Researcher: How does an antibody grip a surface where arginines and acidic side chains sit among exposed leucines and alanines? It has to accommodate both charges while covering the greasy patches. The target is an excisionase from Micrococcales.

Target sequence: MPDTLTGRYVTQSTAAEYLNVTDRTIRNLIARGDLTGYRLGARAIRVDRAELDALLTPIPTAGDHR

Starting antibody Fv: VH: EVQLVQSGAEVKKPGESLKISCKGSGYDFTRFRIGWVRQMPGKGLEWMGIITPAFSRTRYSPSFQGQVTISADKSITTAYLQWSSLKASDTAMYYCARHPFLIRGSGFLLWGQGTLVTVSS VL: DIVMTQTPLSSPVTLGQPASISCRSSQSLLFDNDKNLLSWLQQRPGQPPRLLIYEASNRASGVPDRFSGSGAGTDFTLKISRVEAEDVGVYYCMQTVQLPITFGGGTKVEIK

Modeller: All structures and binding outcomes here are computed predictions, not measurements. H: and L: mark the heavy and light chains, each numbered sequentially; unprefixed residues belong to the target.

Researcher: Is H:p.Phe32Val + H:p.Arg57Tyr likely to strengthen binding?

Modeller: No, it probably weakens it, so the start remains the running best. H:Phe32 has no stable contact, but H:Arg57 hydrogen-bonds to Tyr38 and forms salt bridges with Asp48 and Glu51. Losing that charge may hurt, though the variant yields no reliable pose to inspect.

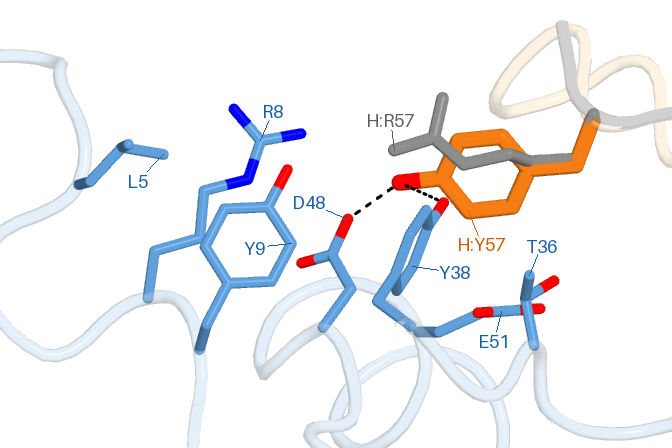
H:p.Arg57Tyr near Tyr38, Asp48 and Glu51, with the old side chain gray, the new one orange and target residues blue. Throughout, dashed lines are the polar contacts of just the one model drawn; the description keeps to bonds found in a majority of the models.

Researcher: Is H:p.Phe55Met + L:p.Thr96Gln an improvement over the running best?

Modeller: No, it's a predicted step backward. H:Phe55 normally rests against Ala50, Glu51 and Ala54, while L:Thr96 makes a backbone hydrogen bond to Arg32. The variant cannot be placed confidently, and neither mutation can be singled out.

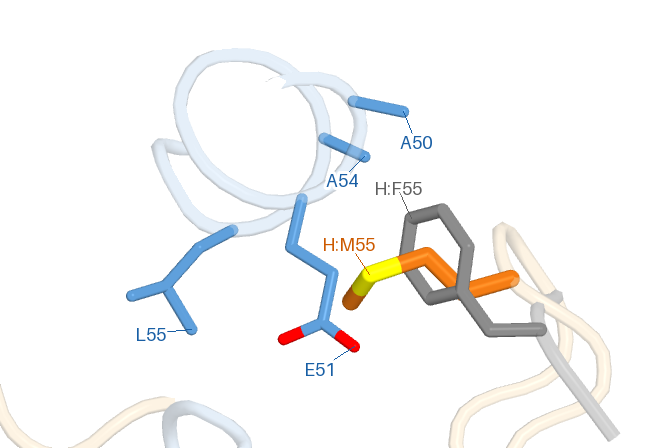
H:p.Phe55Met beside Ala50, Glu51 and Ala54.

Researcher: True or false: L:p.Thr96Asp makes this a weaker binder in the predictions.

Modeller: False, it is predicted to be stronger and becomes the running best. Aspartate keeps the backbone hydrogen bond and adds a salt bridge to Arg32, so charge pairing is the likely benefit. Elsewhere, H:Arg33 settles against Asp34 and H:Phe108 leaves His65.

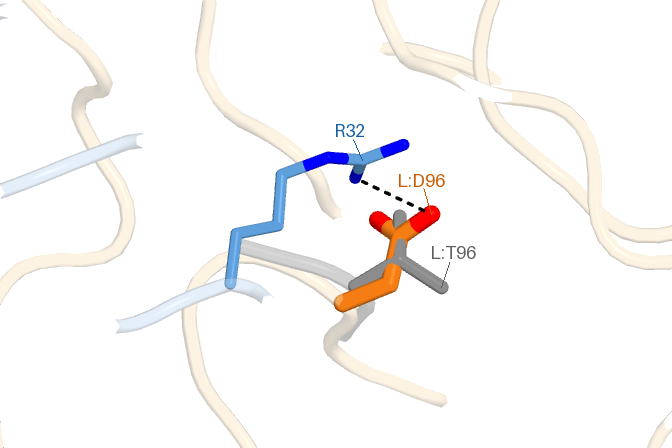
L:p.Thr96Asp beside Arg32.

Researcher: True or false: with H:p.Arg57His + H:p.Gly107Ile + L:p.Phe31Leu, modelled binding falls short of the running best.

Modeller: False; it is expected to bind about as well, and is not adopted. H:His57 gives up the salt bridges and Tyr38 bond but hydrogen-bonds to Thr36 and Glu51, perhaps compensating. L:Leu31 keeps Asn28 and loses Leu29, while H:Ile107, like the glycine, finds no lasting partner. H:Arg33 gains a bond to Arg32's backbone, and L:Asp32 stops leaning on Thr25.

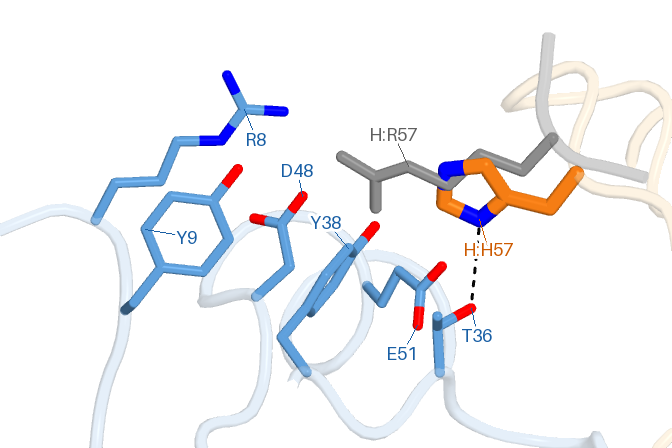
H:p.Arg57His among Thr36, Tyr38, Asp48 and Glu51.

Researcher: Is the predicted binding worse after H:p.Phe55Ser + H:p.Arg57His + L:p.Asp96Gln?

Modeller: Yes, it is computed to be far worse, with no dependable pose. The variant removes the ring lying against Ala50 and Ala54, the positive charge facing Asp48 and Glu51, and the negative charge facing Arg32. Any of these losses could contribute.

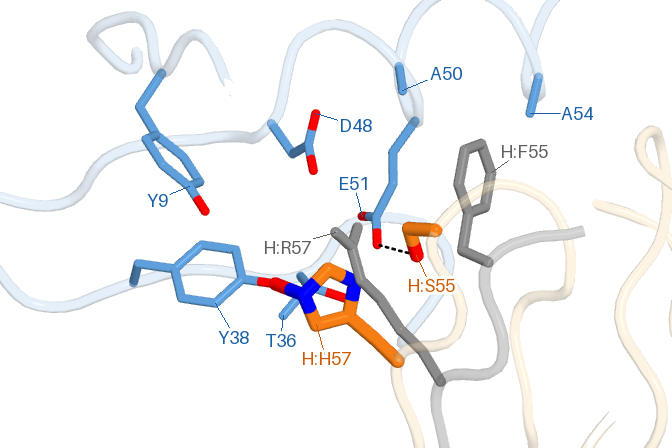
H:p.Phe55Ser + H:p.Arg57His near Tyr38, Asp48, Glu51 and Ala54.

Researcher: Would H:p.Leu102Trp + L:p.Phe31Leu + L:p.Gln98Phe be expected to mature affinity?

Modeller: No, predicted affinity erodes sharply. In the running best, H:Leu102 touches Arg32 and makes a backbone hydrogen bond to Asp34, L:Phe31 covers Asn28 and Leu29, and L:Gln98 meets Ala31. Leucine at L:31 is tolerated in an earlier combination, so the bulky new rings are suspects, but no trustworthy pose confirms crowding.

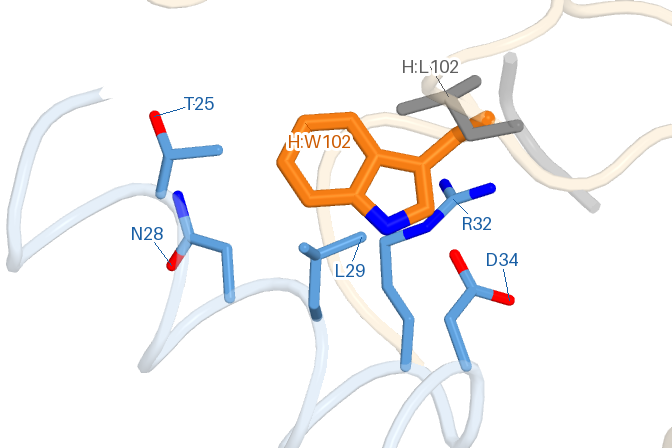
H:p.Leu102Trp near Leu29, Arg32 and Asp34.

Researcher: Is L:p.Phe31Asn + L:p.Val97Gln likely to strengthen binding?

Modeller: No, it probably weakens it greatly, and the pose becomes uncertain. L:Val97 only grazes Asn28, Ala31 and Arg32. Replacing the ring over Asn28 and Leu29 with a small amide seems the likelier cost, though the mutations are not separated.

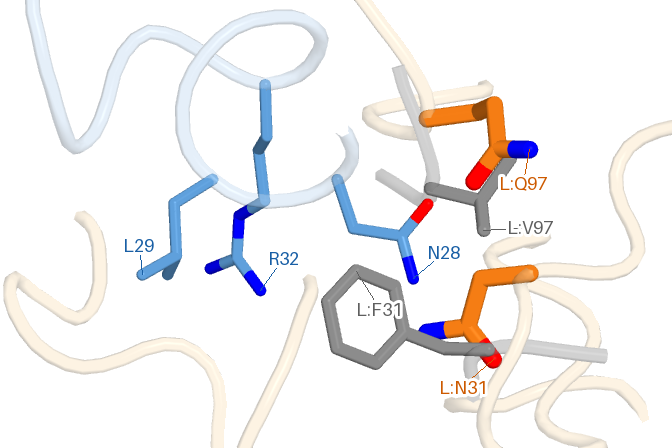
L:p.Phe31Asn + L:p.Val97Gln beside Asn28, Leu29 and Arg32.

Researcher: Does H:p.Arg104Gly + L:p.Ser61Trp improve on the running best?

Modeller: No, modelled binding goes backward. Glycine loses H:Arg104's faint contacts with Thr57, Pro58 and Arg66, while L:Trp61 lies against Arg66, which serine merely brushes. These contacts explain little; added loop flexibility from glycine is one possibility.

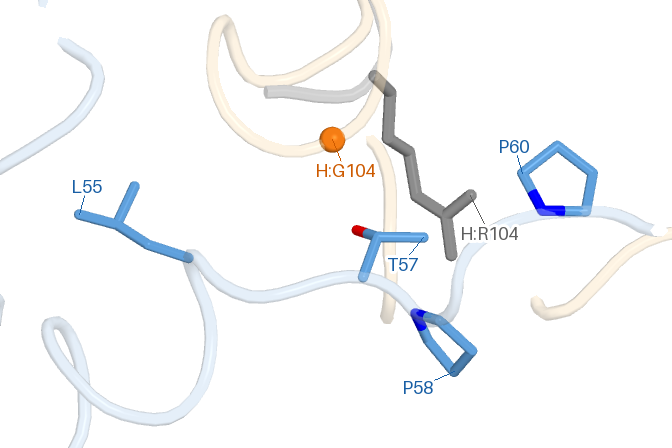
H:p.Arg104Gly near Thr57 and Pro58.

Researcher: True or false: H:p.Ile103Leu + H:p.Arg104Tyr weakens predicted binding.

Modeller: False; the prediction barely shifts, and the running best stands. H:Leu103 touches Leu55 as isoleucine does, a conservative hydrophobic exchange. H:Tyr104 reaches Ile59, without a net gain for the pair.

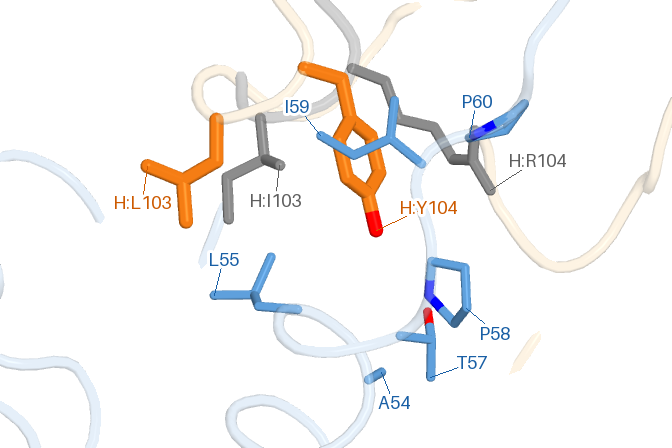
H:p.Ile103Leu + H:p.Arg104Tyr near Leu55, Thr57 and Ile59.

Researcher: True or false: with H:p.Arg104Tyr + L:p.Ile101Tyr, the antibody is no longer expected to bind as well as the running best.

Modeller: False; it is predicted to bind better, and both mutations carry forward. H:Tyr104 meets Ile59 and hydrogen-bonds to Thr57's backbone. Where L:Ile101 has no persistent contact, tyrosine lies against Arg32 and bonds to its backbone. Tyrosine offers both a broad ring and a hydroxyl, which may suit either site, but the credit belongs to the pair.

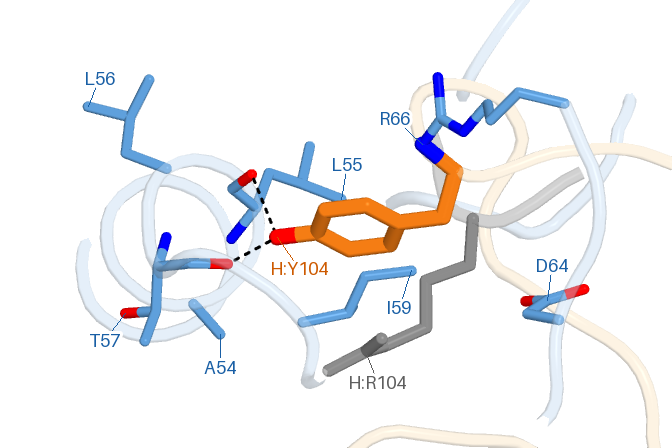
H:p.Arg104Tyr beside Leu55, Thr57 and Ile59.

Researcher: Is modelled binding worse after H:p.Ala54Arg + H:p.Leu102Tyr + H:p.Ile103Tyr?

Modeller: No, it is predicted to be far better, making this the running best. H:Arg54 reaches the target's Ala54, which the shorter alanine does not. H:Tyr102 preserves the Arg32 contact and backbone hydrogen bond to Asp34, and H:Tyr103 touches Leu29 instead of Leu55. Larger side chains may fill the interface more completely, though their individual shares are unknown.

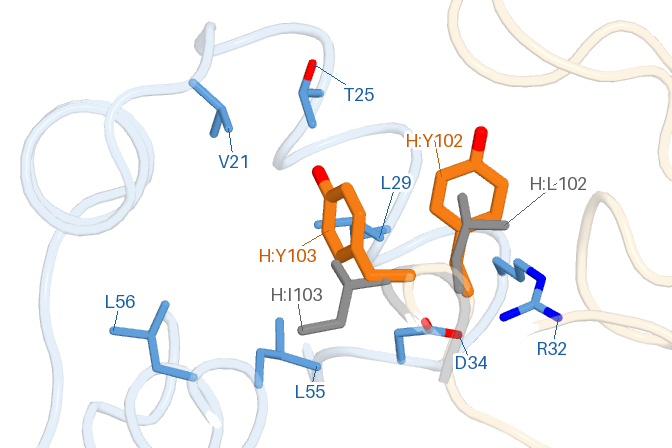
H:p.Leu102Tyr + H:p.Ile103Tyr among Leu29, Arg32, Asp34 and Leu55.

Researcher: Would H:p.Arg33Trp + H:p.Tyr104Pro + H:p.Gly107Asp count as affinity-maturing in the predictions?

Modeller: No, computed affinity drops steeply. H:Trp33 only skims Asp34, losing arginine's salt bridge there and its bond to Gly33's backbone. H:Pro104 loses the hydrogen bonds that tyrosine now makes to Leu55 and Thr57, and H:Asp107 stays unengaged. The lost polar contacts plausibly outweigh a new backbone bond between H:Pro100 and Arg32.

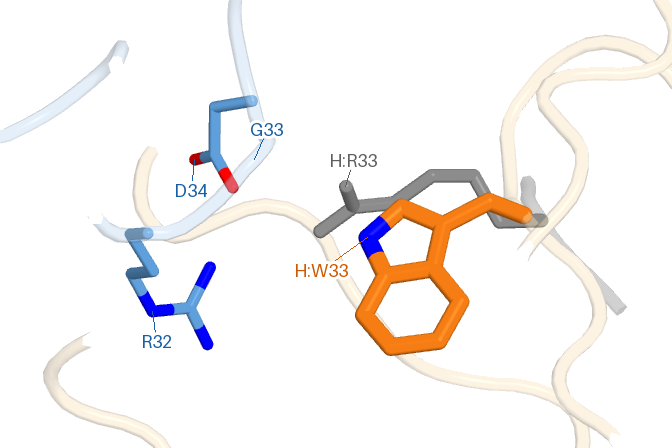
H:p.Arg33Trp beside Arg32, Gly33 and Asp34.

Researcher: Is L:p.Phe31Thr likely to strengthen binding?

Modeller: No, it is predicted to weaken it severely. Phenylalanine now spans Asn28, Leu29 and Arg32; threonine holds none of them, probably being too short. L:Leu37 also leaves Arg32, and H:Arg33 fits less closely against Asp34. New backbone bonds from H:Pro100 and H:Gly105 to Arg32 do not compensate.

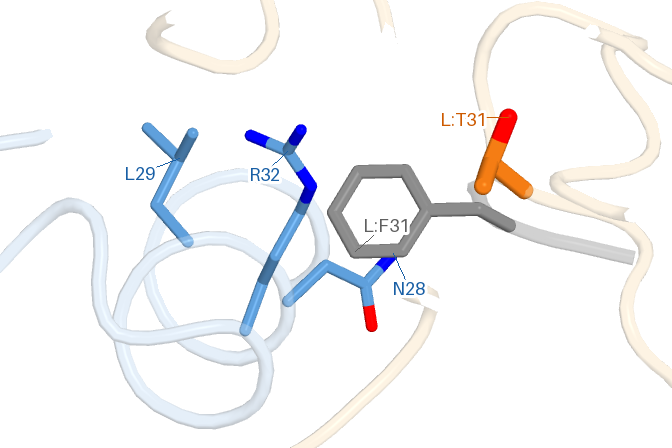
L:p.Phe31Thr near Asn28, Leu29 and Arg32.

Researcher: Is the L:p.Phe31His variant an improvement over the running best?

Modeller: No, it's a large predicted step backward. Histidine retains only Asn28. Close packing also lapses between H:Arg33 and Asp34, H:Arg57 and Glu51, and H:Phe101 and Leu55, although H:Gly105 gains a backbone bond to Arg32. Given leucine's tolerance in an earlier background, hydrophobicity may matter more here than simply having a ring.

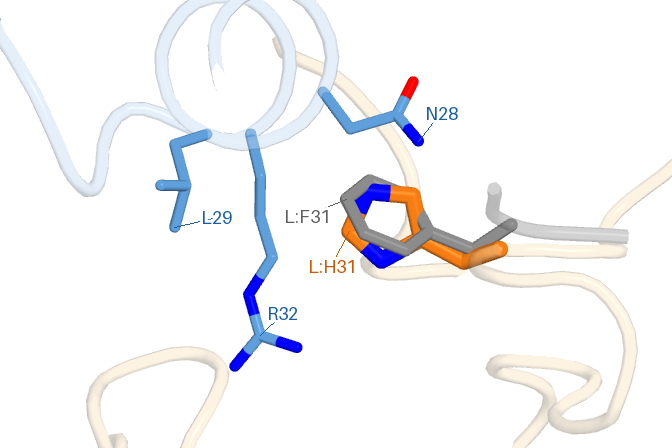
L:p.Phe31His near Asn28, Leu29 and Arg32.

Researcher: True or false: H:p.Tyr103Gly gives a weaker predicted binder.

Modeller: True, it is expected to be weaker, so tyrosine stays. Glycine has no side chain to cover Leu29 and makes no stable contact. It may also loosen the loop.

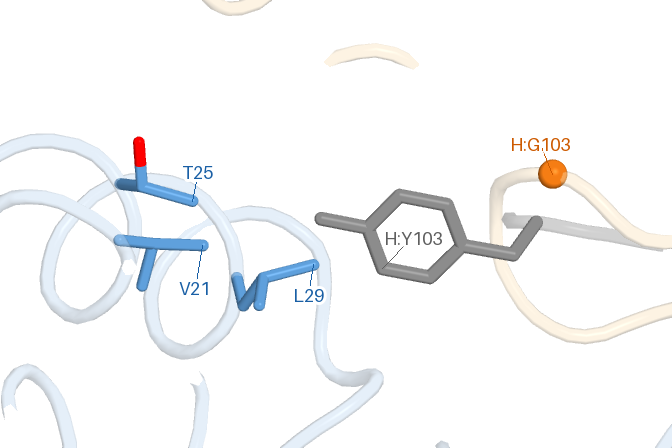
H:p.Tyr103Gly near Val21, Thr25 and Leu29.

Researcher: Which design comes out best overall?

Modeller: The one carrying H:p.Ala54Arg + H:p.Leu102Tyr + H:p.Ile103Tyr + H:p.Arg104Tyr + L:p.Thr96Asp + L:p.Ile101Tyr. It is predicted to bind far better than the start, with a confidently modelled interface.

Final sequence: VH: EVQLVQSGAEVKKPGESLKISCKGSGYDFTRFRIGWVRQMPGKGLEWMGIITPRFSRTRYSPSFQGQVTISADKSITTAYLQWSSLKASDTAMYYCARHPFYYYGSGFLLWGQGTLVTVSS VL: DIVMTQTPLSSPVTLGQPASISCRSSQSLLFDNDKNLLSWLQQRPGQPPRLLIYEASNRASGVPDRFSGSGAGTDFTLKISRVEAEDVGVYYCMQDVQLPYTFGGGTKVEIK

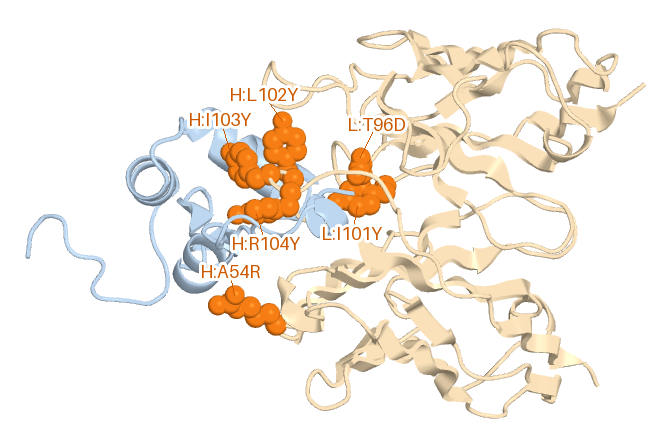
The whole final complex, with the target pale blue, the binder pale orange and side chains that differ from the start as orange spheres.

Researcher: What does this target want from a binder?

Modeller: The predictions favor surrounding Arg32 with a negative charge at L:Asp96 and with the rings of L:Phe31, L:Tyr101 and H:Tyr102. They also favor substantial nonpolar surface over Leu29, supplied by L:Phe31 and H:Tyr103. Single mutations support L:Asp96, L:Phe31 and H:Tyr103 directly; the other preferences rest on combinations and contacts.

On the acidic side, the favored design pairs H:Arg33 with Asp34 and H:Arg57 with Asp48 and Glu51, although histidine at H:57 is tolerated in one combination. H:Phe55 and H:Arg54 cover the helix around Ala54, and H:Tyr104 hydrogen-bonds to the backbone just beyond it.

The predictions argue against small or polar residues at L:31 and glycine at H:103. More tentatively, they disfavor removing the paired charges, replacing the ring at H:55, or putting glycine or proline at H:104. Bulk alone is not enough either: every variant introducing tryptophan fares worse, though always alongside other mutations.